Mutating a nanobody against a polymorphic toxin immunity protein

The target is immunity protein 50 of a polymorphic toxin system.

Target sequence: MSTADAYVPNELLSRLVGDRMYSVEFVVTDYVQFRFDGPPTGDGPVTLNCYVWPKVIYDGTIWQEVDLGYADALRKMTPGTVVSTSEQAGSGIRITLDTGVIILHPKTEEVDVEIADLTGFPDHEWMVWRPGEDIFEDLA

Starting nanobody, numbered sequentially along the chain: QVQLQESGGGLVQAGGSLRLSCVASGRSISTDVMVWFRQAPGKERKFVAAIDGEKLYYAESVKGRFTISRDNAKNTVHLQMNSLKPEDTAVYYCHSIDLEYLKFYWGKGTQVTVSS

In silico complex, binder last:
Amino acid sequence: MSTADAYVPNELLSRLVGDRMYSVEFVVTDYVQFRFDGPPTGDGPVTLNCYVWPKVIYDGTIWQEVDLGYADALRKMTPGTVVSTSEQAGSGIRITLDTGVIILHPKTEEVDVEIADLTGFPDHEWMVWRPGEDIFEDLA
Amino acid sequence: QVQLQESGGGLVQAGGSLRLSCVASGRSISTDVMVWFRQAPGKERKFVAAIDGEKLYYAESVKGRFTISRDNAKNTVHLQMNSLKPEDTAVYYCHSIDLEYLKFYWGKGTQVTVSS
């Protein structure tokens, strides 16, 4: 991890494309975790921890964490194949599955310390998203 | 009513080429994430390729041989399949992800059979 090389939005996240999201784990009061596996990642799960609850799009409905049905939507999306990703200032993080969409785009008041982290790639690359940095530079 | 219709499948000898098309009706797919999947008999559906704006994604097994492209004027997505192998034999499905209206659509599939 080096500040000498410019961070490129979506470069690491897009490596999930072709993987299967196969696990959703709720750690109540803390975070939701997604796990991905498949030919691109090989040896072990790539793990996305969201410390702010993402919006979930399933079957034409947007589900937020407070909605009854949020966990059911995630269960119905799982397993799902990642077919595209996006990481963009103003829009946040989007992971598009063949079964639904996960969008992490918090409001300033929803963020305390970290927004999300992504770890577990075979080459040990990783990313942490924080308010005020990178694509979330407008949150401080 | 939104419909996706695949065409261009058929029987081809190994080493040959086919061009699949997916024509959408009922709405524009110009801003959709468009995806090709394939499913061999008795196996799970597998990702082949996707196009999202200018971004192109390919399964490792097809990189260098298959090319996904979009023709917005004809509301169509293509899959150019070169250097075909018997293991490419499958039903190929077009999948459209409408991020504007939050809808997902599947085509009915087109059979590709590659003989050795």
């Amino acid at each position: 991890m080096s500040t000498a090389d410019a961070y490129v939005p979506n470069e690491l996240l897009s490596r999930l494309v072709g993987d299967r999201m196969y696990s959703v784990e709720f750690v109540v009061t803390d975070y939701v975790q997604f796990r991905f596996d498949g030919p691109p990642t090989g040896d072990g799960p790539v793990t996305l921890n969201c410390y702010v609850w993402p919006k979930v799009i399933y079957d034409g409905t947007i589900w937020q964490e407070v909605d009854l049905g949020y966990a059911d939507a995630l269960r119905k999306m799982t397993p799902g194949t990642v077919v595209s990703t996006s990481e963009q200032a103003g829009s946040g993080i989007r992971i598009t599955l063949d079964t639904g969409v996960i969008i992490l785009h918090p409001k300033t008041e929803e963020v305390d310390v970290e927004i999300a982290d992504l770890t577990g790639f075979p080459d040990h690359e990783w990313m942490v998203w924080r308010p005020g940095e990178d694509i979330f530079e407008d949150l401080a | 009513q939104v419909q996706l219709q695949e065409s261009g499948g058929g029987l081809v000898q190994a080493g040959g080429s086919l061009r699949l098309s997916c024509v959408a009706s009922g709405r524009s797919i110009s801003t959709d994430v468009m995806v090709w999947f394939r499913q061999a008999p008795g196996k799970e559906r597998k990702f082949v390729a996707a196009i999202d704006g200018e971004k192109l994604y390919y399964a490792e097994s097809v990189k260098g041989r298959f090319t996904i492209s979009r023709d917005n004027a004809k509301n169509t997505v293509h899959l150019q399949m070169n250097s075909l192998k018997p293991e490419d034999t499958a039903v190929y499905y077009c999948h459209s992800i409408d991020l504007e209206y939050l809808k997902f659509y599947w085509g009915k599939g087109t059979q590709v059979t590659v003989s050795s």

All structures and binding effects described here come from computation rather than measurement.

The first candidate changes the nanobody's Val33 to Ala and is predicted to bind far less avidly than the starting sequence, our initial working design. Val33, in CDR1, rests against the target's Ser84. With alanine, the nanobody can no longer be placed on the target with confidence. The two missing methyl groups may be needed to fill that space, and valine stays.

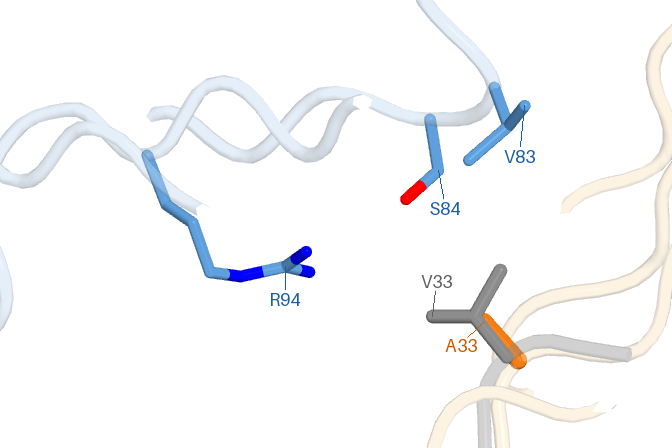
Val33 to Ala beside target Val83, Ser84 and Arg94, with the old side chain gray, the new one orange and target residues blue. In every panel, a dashed line is a polar contact in that particular model; the text goes by what most predictions agree on, which may be fewer bonds.

With Ala50 to Val in CDR2, predicted binding trails far behind the working design. Alanine only grazes the target's Val83, and valine makes fuller contact. But the framework pays for it: Phe37 loses the target's Thr81 and Val83, and Phe47 also loses Val83. The branched side chain probably props the surfaces apart, gaining one contact at its neighbors' expense. Alanine is kept.

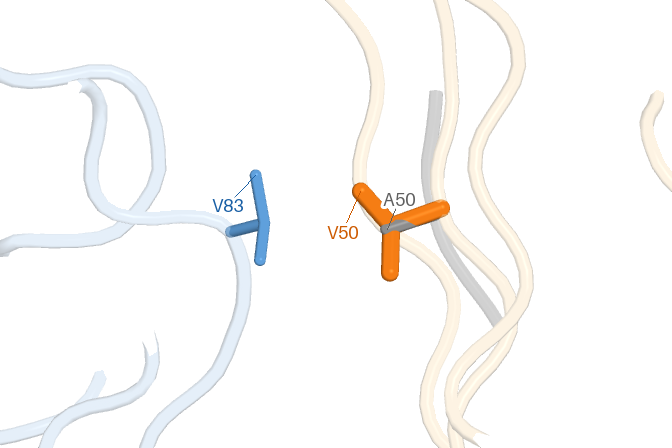
Ala50 to Val, shown with target Val83.

For Tyr57 to Thr, also in CDR2, the computed effect on binding is unfavorable. The tyrosine lies against both Val17 and Ser84 of the target, while the shorter threonine reaches only Val17. That lost contact may contribute, though one substitution cannot establish it. The mutation is dropped.

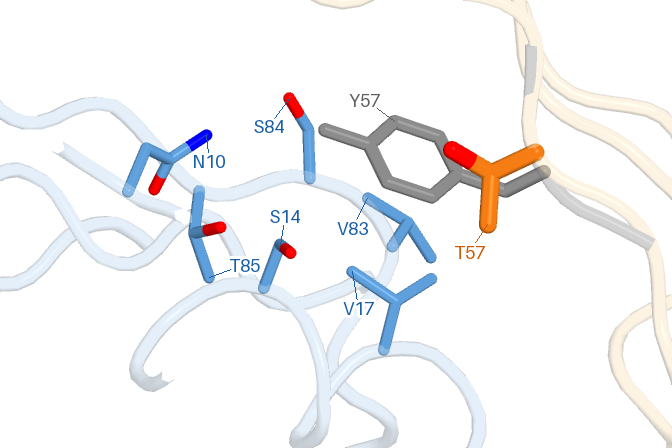
Tyr57 to Thr near target Val17, Val83, Ser84 and Thr85.

With Tyr57 to Gly, the nanobody is expected to grip the target about as well as the working design. Glycine gives up the target's Ser84 and scarcely reaches Val17, while the nanobody's Ala50 settles more closely against target Val83, perhaps compensating. Since removing the whole side chain is tolerated, lost contact alone cannot explain the threonine result. Tyrosine remains.

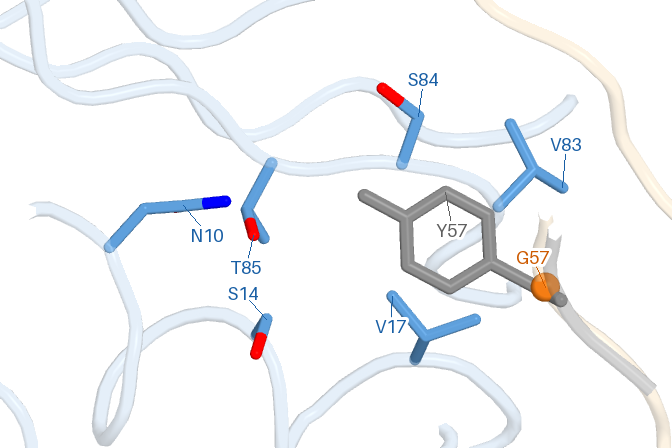
Tyr57 to Gly near target Val17, Val83, Ser84 and Thr85.

If the nanobody acquires Lys55 to Leu, the modelled complex is about as stable as before. This CDR2 lysine hydrogen bonds to the backbone of the target's Thr85, but also brings a positive charge close to target Arg94. Leucine removes both features and just brushes the target's Asn10 and Thr85, while the nanobody's Tyr57 gains a hydrogen bond to Asn10. The gains and losses plausibly cancel, and the working design is unchanged.

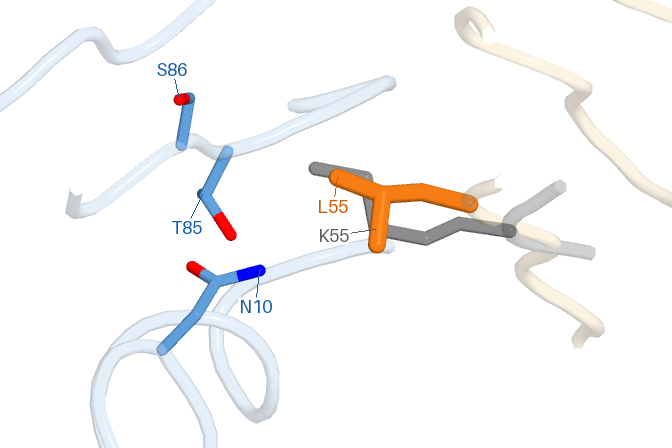
Lys55 to Leu alongside target Asn10, Thr85 and Ser86.

The Asp52 to Glu candidate is expected to bind about as well as the working design. Asp52, in CDR2, sits against the target's Ser84, hydrogen bonds to it and forms a salt bridge with target Arg94. Glutamate loses the close packing but keeps both polar interactions, so the carboxylate seems to matter more than the length of its tether. With nothing gained, aspartate stays.

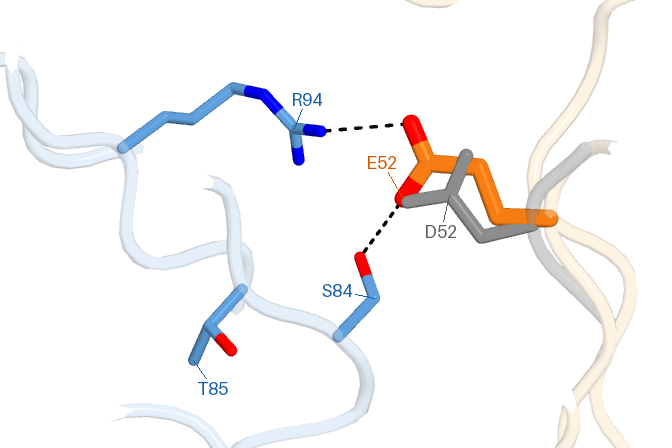
Asp52 to Glu with target Ser84, Thr85 and Arg94.

Predicted binding with Lys55 to Gln resembles that of the working design. Glutamine makes no persistent contact with the target, so the hydrogen bond to Thr85 disappears along with the positive charge near Arg94. As with leucine, the lysine's net contribution looks small. The mutation is not adopted.

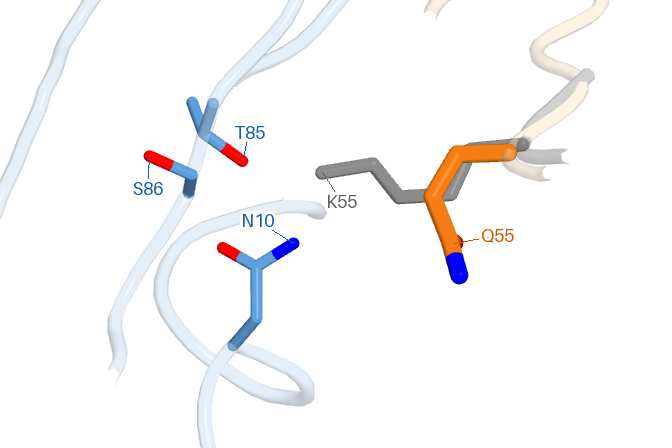
Lys55 to Gln alongside target Asn10, Thr85 and Ser86.

For Lys55 to His, the prediction is unfavorable. Histidine gives up the bond to the target's Thr85 and finds no lasting partner in its place. Glutamine does the same at no apparent cost, however, so the contacts do not explain the difference. Lysine stays.

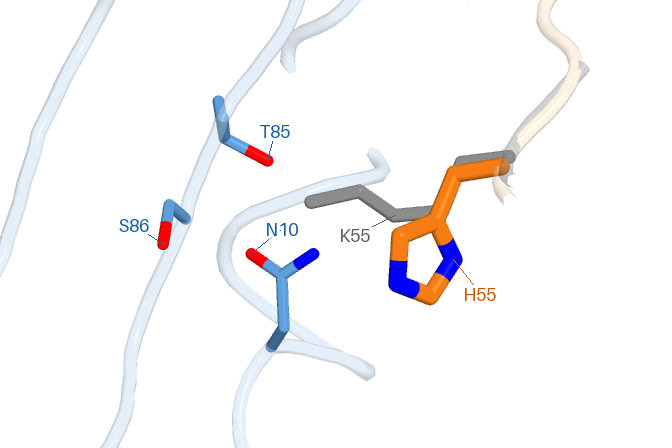
Lys55 to His alongside target Asn10, Thr85 and Ser86.

With Asp52 to Gln, the nanobody is predicted to grip the target far more weakly, and no reliable bound arrangement emerges. The useful comparison is glutamate, which is nearly the same size and is tolerated. An amide could still hydrogen bond to the target's Ser84 but cannot form a salt bridge with Arg94, which points to negative charge as the requirement. Aspartate is retained.

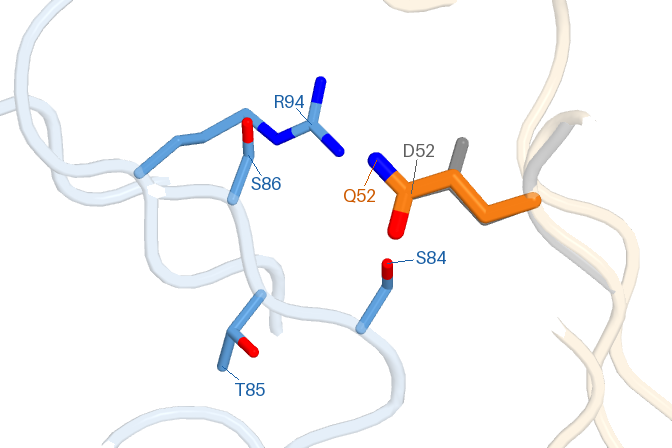
Asp52 to Gln, overlaid on the earlier design's pose, with target Ser84, Thr85, Ser86 and Arg94.

Should the nanobody acquire Asp52 to Lys, the complex is expected to be much less stable. Again its placement is uncertain, so there are no new contacts to read. In the original orientation, lysine would put a positive charge where the carboxylate pairs with the target's Arg94, presumably turning attraction into repulsion. The candidate is set aside.

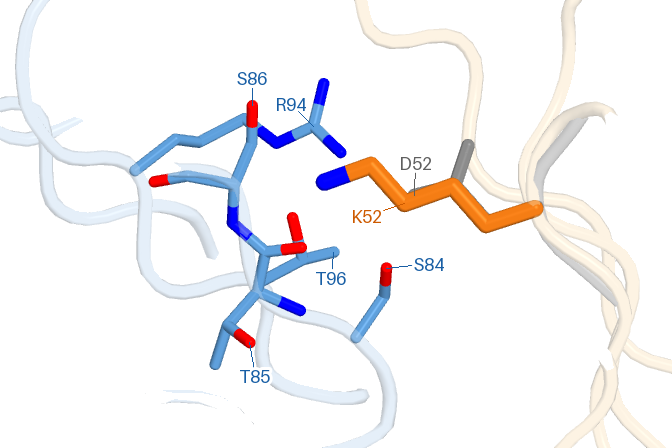
Asp52 to Lys, overlaid on the earlier design's pose, with target Ser84, Thr85, Ser86, Arg94 and Thr96.

The Val35 to Ile candidate is predicted to bind less avidly than the working design. This CDR1 position meets the target's Val83 with either side chain, so the contacts offer no direct explanation. Crowding is a reasonable guess, since adding bulk at position 50, against the same target valine, also fares poorly. The mutation is not kept.

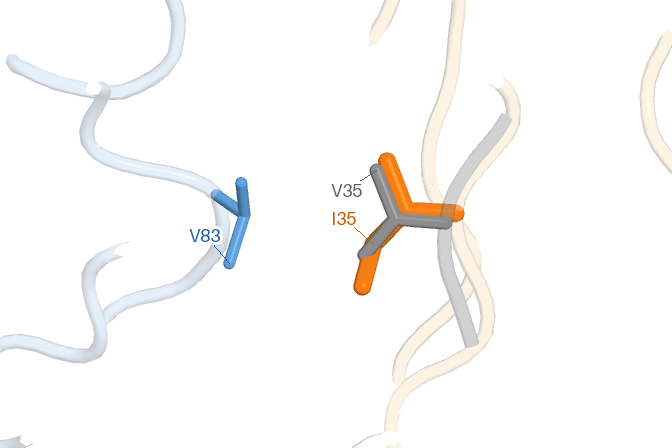
Val35 to Ile, shown with target Val83.

With Val33 to His, computed binding falls far short of the working design, and the model cannot settle on a bound position. A larger, polar ring is probably a poor fit where valine meets the target's Ser84. Taken with alanine, this suggests a narrow tolerance for size and shape, and Val33 stays.

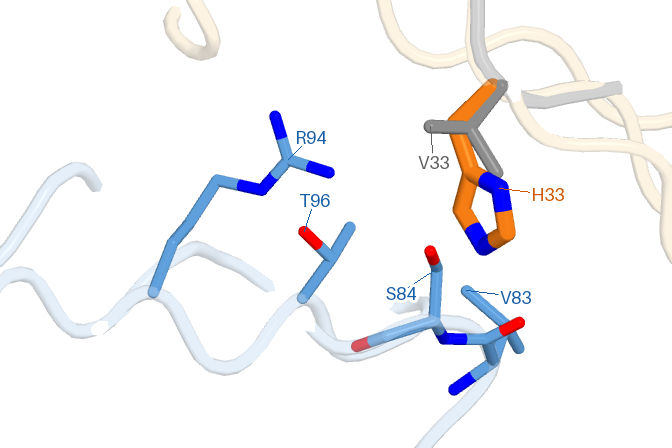
Val33 to His, overlaid on the earlier design's pose, with target Val83, Ser84, Arg94 and Thr96.

For Val35 to Ser, the predicted effect is favorable. Serine makes only glancing contact with the target's Val83, but the nanobody's Ala50 now sits properly against that residue, while Leu99 in CDR3 loses its packing against target Arg94. A smaller side chain may let Val83 seat more comfortably, which would also fit the isoleucine result. This candidate becomes the working design.

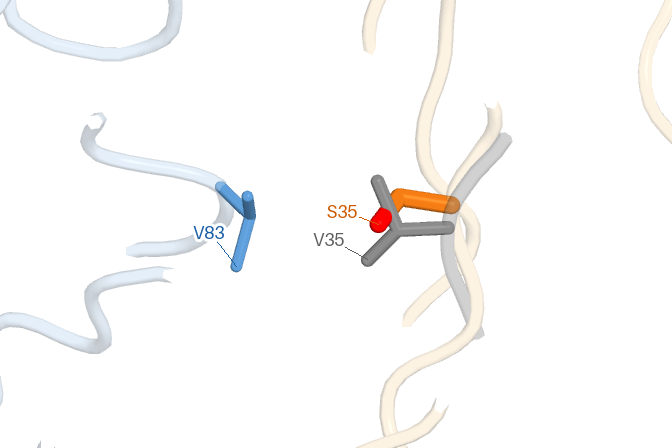
Val35 to Ser, shown with target Val83.

With Tyr57 to Leu, the nanobody is expected to grip far more weakly than the new working design, and its position on the target becomes uncertain. In this Ser35 background, the tyrosine hydrogen bonds to the backbone of target Thr85 as well as touching Val17 and Ser84. Leucine cannot supply that bond. Glycine was tolerated in the earlier background, though, so an awkward fit of branched side chains, threonine included, may also be involved. Tyrosine is kept.

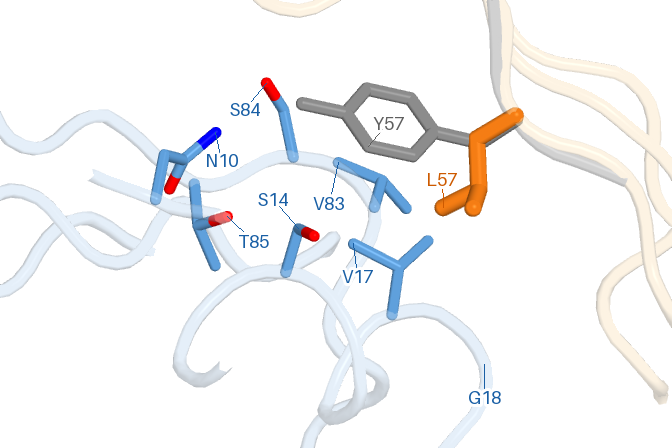
Tyr57 to Leu, overlaid on the earlier design's pose, near target Val17, Gly18, Ser84 and Thr85.

If the nanobody acquires Tyr101 to Gly, the complex is predicted to be more stable. This CDR3 tyrosine only skims the target's Gly60, and glycine has no consistent target contact, so the contacts do not account for the gain. Glycine's backbone freedom might help the loop lie against the target, but that is conjecture. The mutation joins Ser35 in the working design.

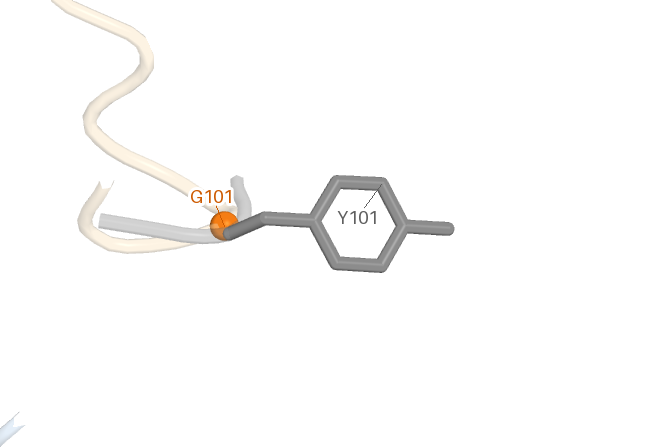
Tyr101 to Gly, with no target residue close enough to be drawn.

The Phe104 to Asn candidate is predicted to bind more avidly than the working design. The CDR3 phenylalanine lies across the target's loop at Asp98 and Thr99 and on to Gly100, whereas asparagine touches Asp98 and Thr99 only lightly. Elsewhere, the nanobody's Ile97 gains contact with target Gly100, and Val33 with target Val83 and Ser84. Removing the ring may let these neighbors draw closer, and a small amide plausibly suits the polar loop. The mutation is carried forward.

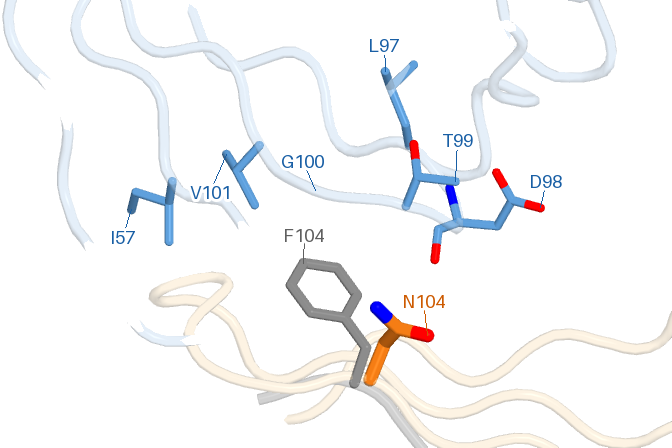
Phe104 to Asn with target Ile57, Leu97, Asp98, Thr99, Gly100 and Val101.

The best design overall combines Val35 to Ser, Tyr101 to Gly and Phe104 to Asn. It is predicted to bind far better than the starting nanobody, and its interface is modelled with confidence.

Final sequence: QVQLQESGGGLVQAGGSLRLSCVASGRSISTDVMSWFRQAPGKERKFVAAIDGEKLYYAESVKGRFTISRDNAKNTVHLQMNSLKPEDTAVYYCHSIDLEGLKNYWGKGTQVTVSS

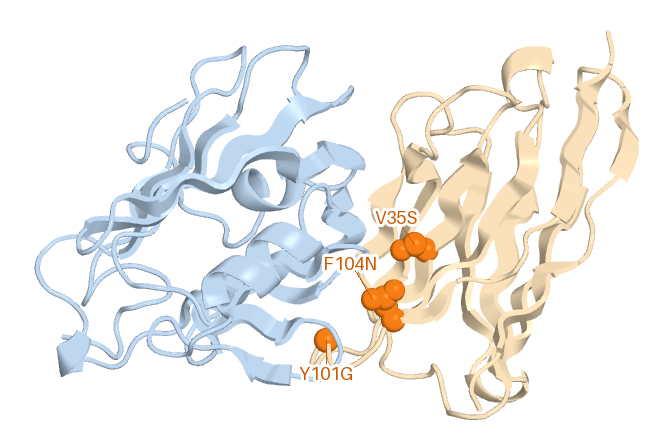
The whole final complex, with the target pale blue, the nanobody pale orange and the side chains that differ from the start as orange spheres.

The predictions favor a binder that fits closely over the target strand from Thr81 to Thr85. Around target Val83, they favor the aromatic rings of Phe37 and Phe47, valine at position 33, and small residues at 35 and 50, namely serine and alanine. Position 52 appears to need a carboxylate. The final model retains its hydrogen bond to target Ser84 but not the salt bridge to Arg94, so that particular pairing is less certain than the preference for an acid. Tyrosine suits position 57, touching target Val17 and Ser84 and bonding to the Thr85 backbone, while position 55 accepts lysine, leucine or glutamine.

CDR3 supplies most of the remaining interface, through residues that were not varied. His95 hydrogen bonds to the backbone of target Asp98, and Ile97 covers target Thr96 and Gly100. Leu99 and Leu102 make backbone hydrogen bonds to target Arg94 and Gly60 respectively, and Lys103 pairs with target Asp59. Within this loop, the predictions favor glycine at 101 and asparagine at 104 over the original aromatics. They argue against extra bulk at 35 or 50, alanine or histidine at 33, an amide or positive charge at 52, histidine at 55, and threonine or leucine at 57. Every accepted mutation shrinks a side chain and reduces its own contact with the target, which suggests that this surface rewards leaving room for the main contacts to seat.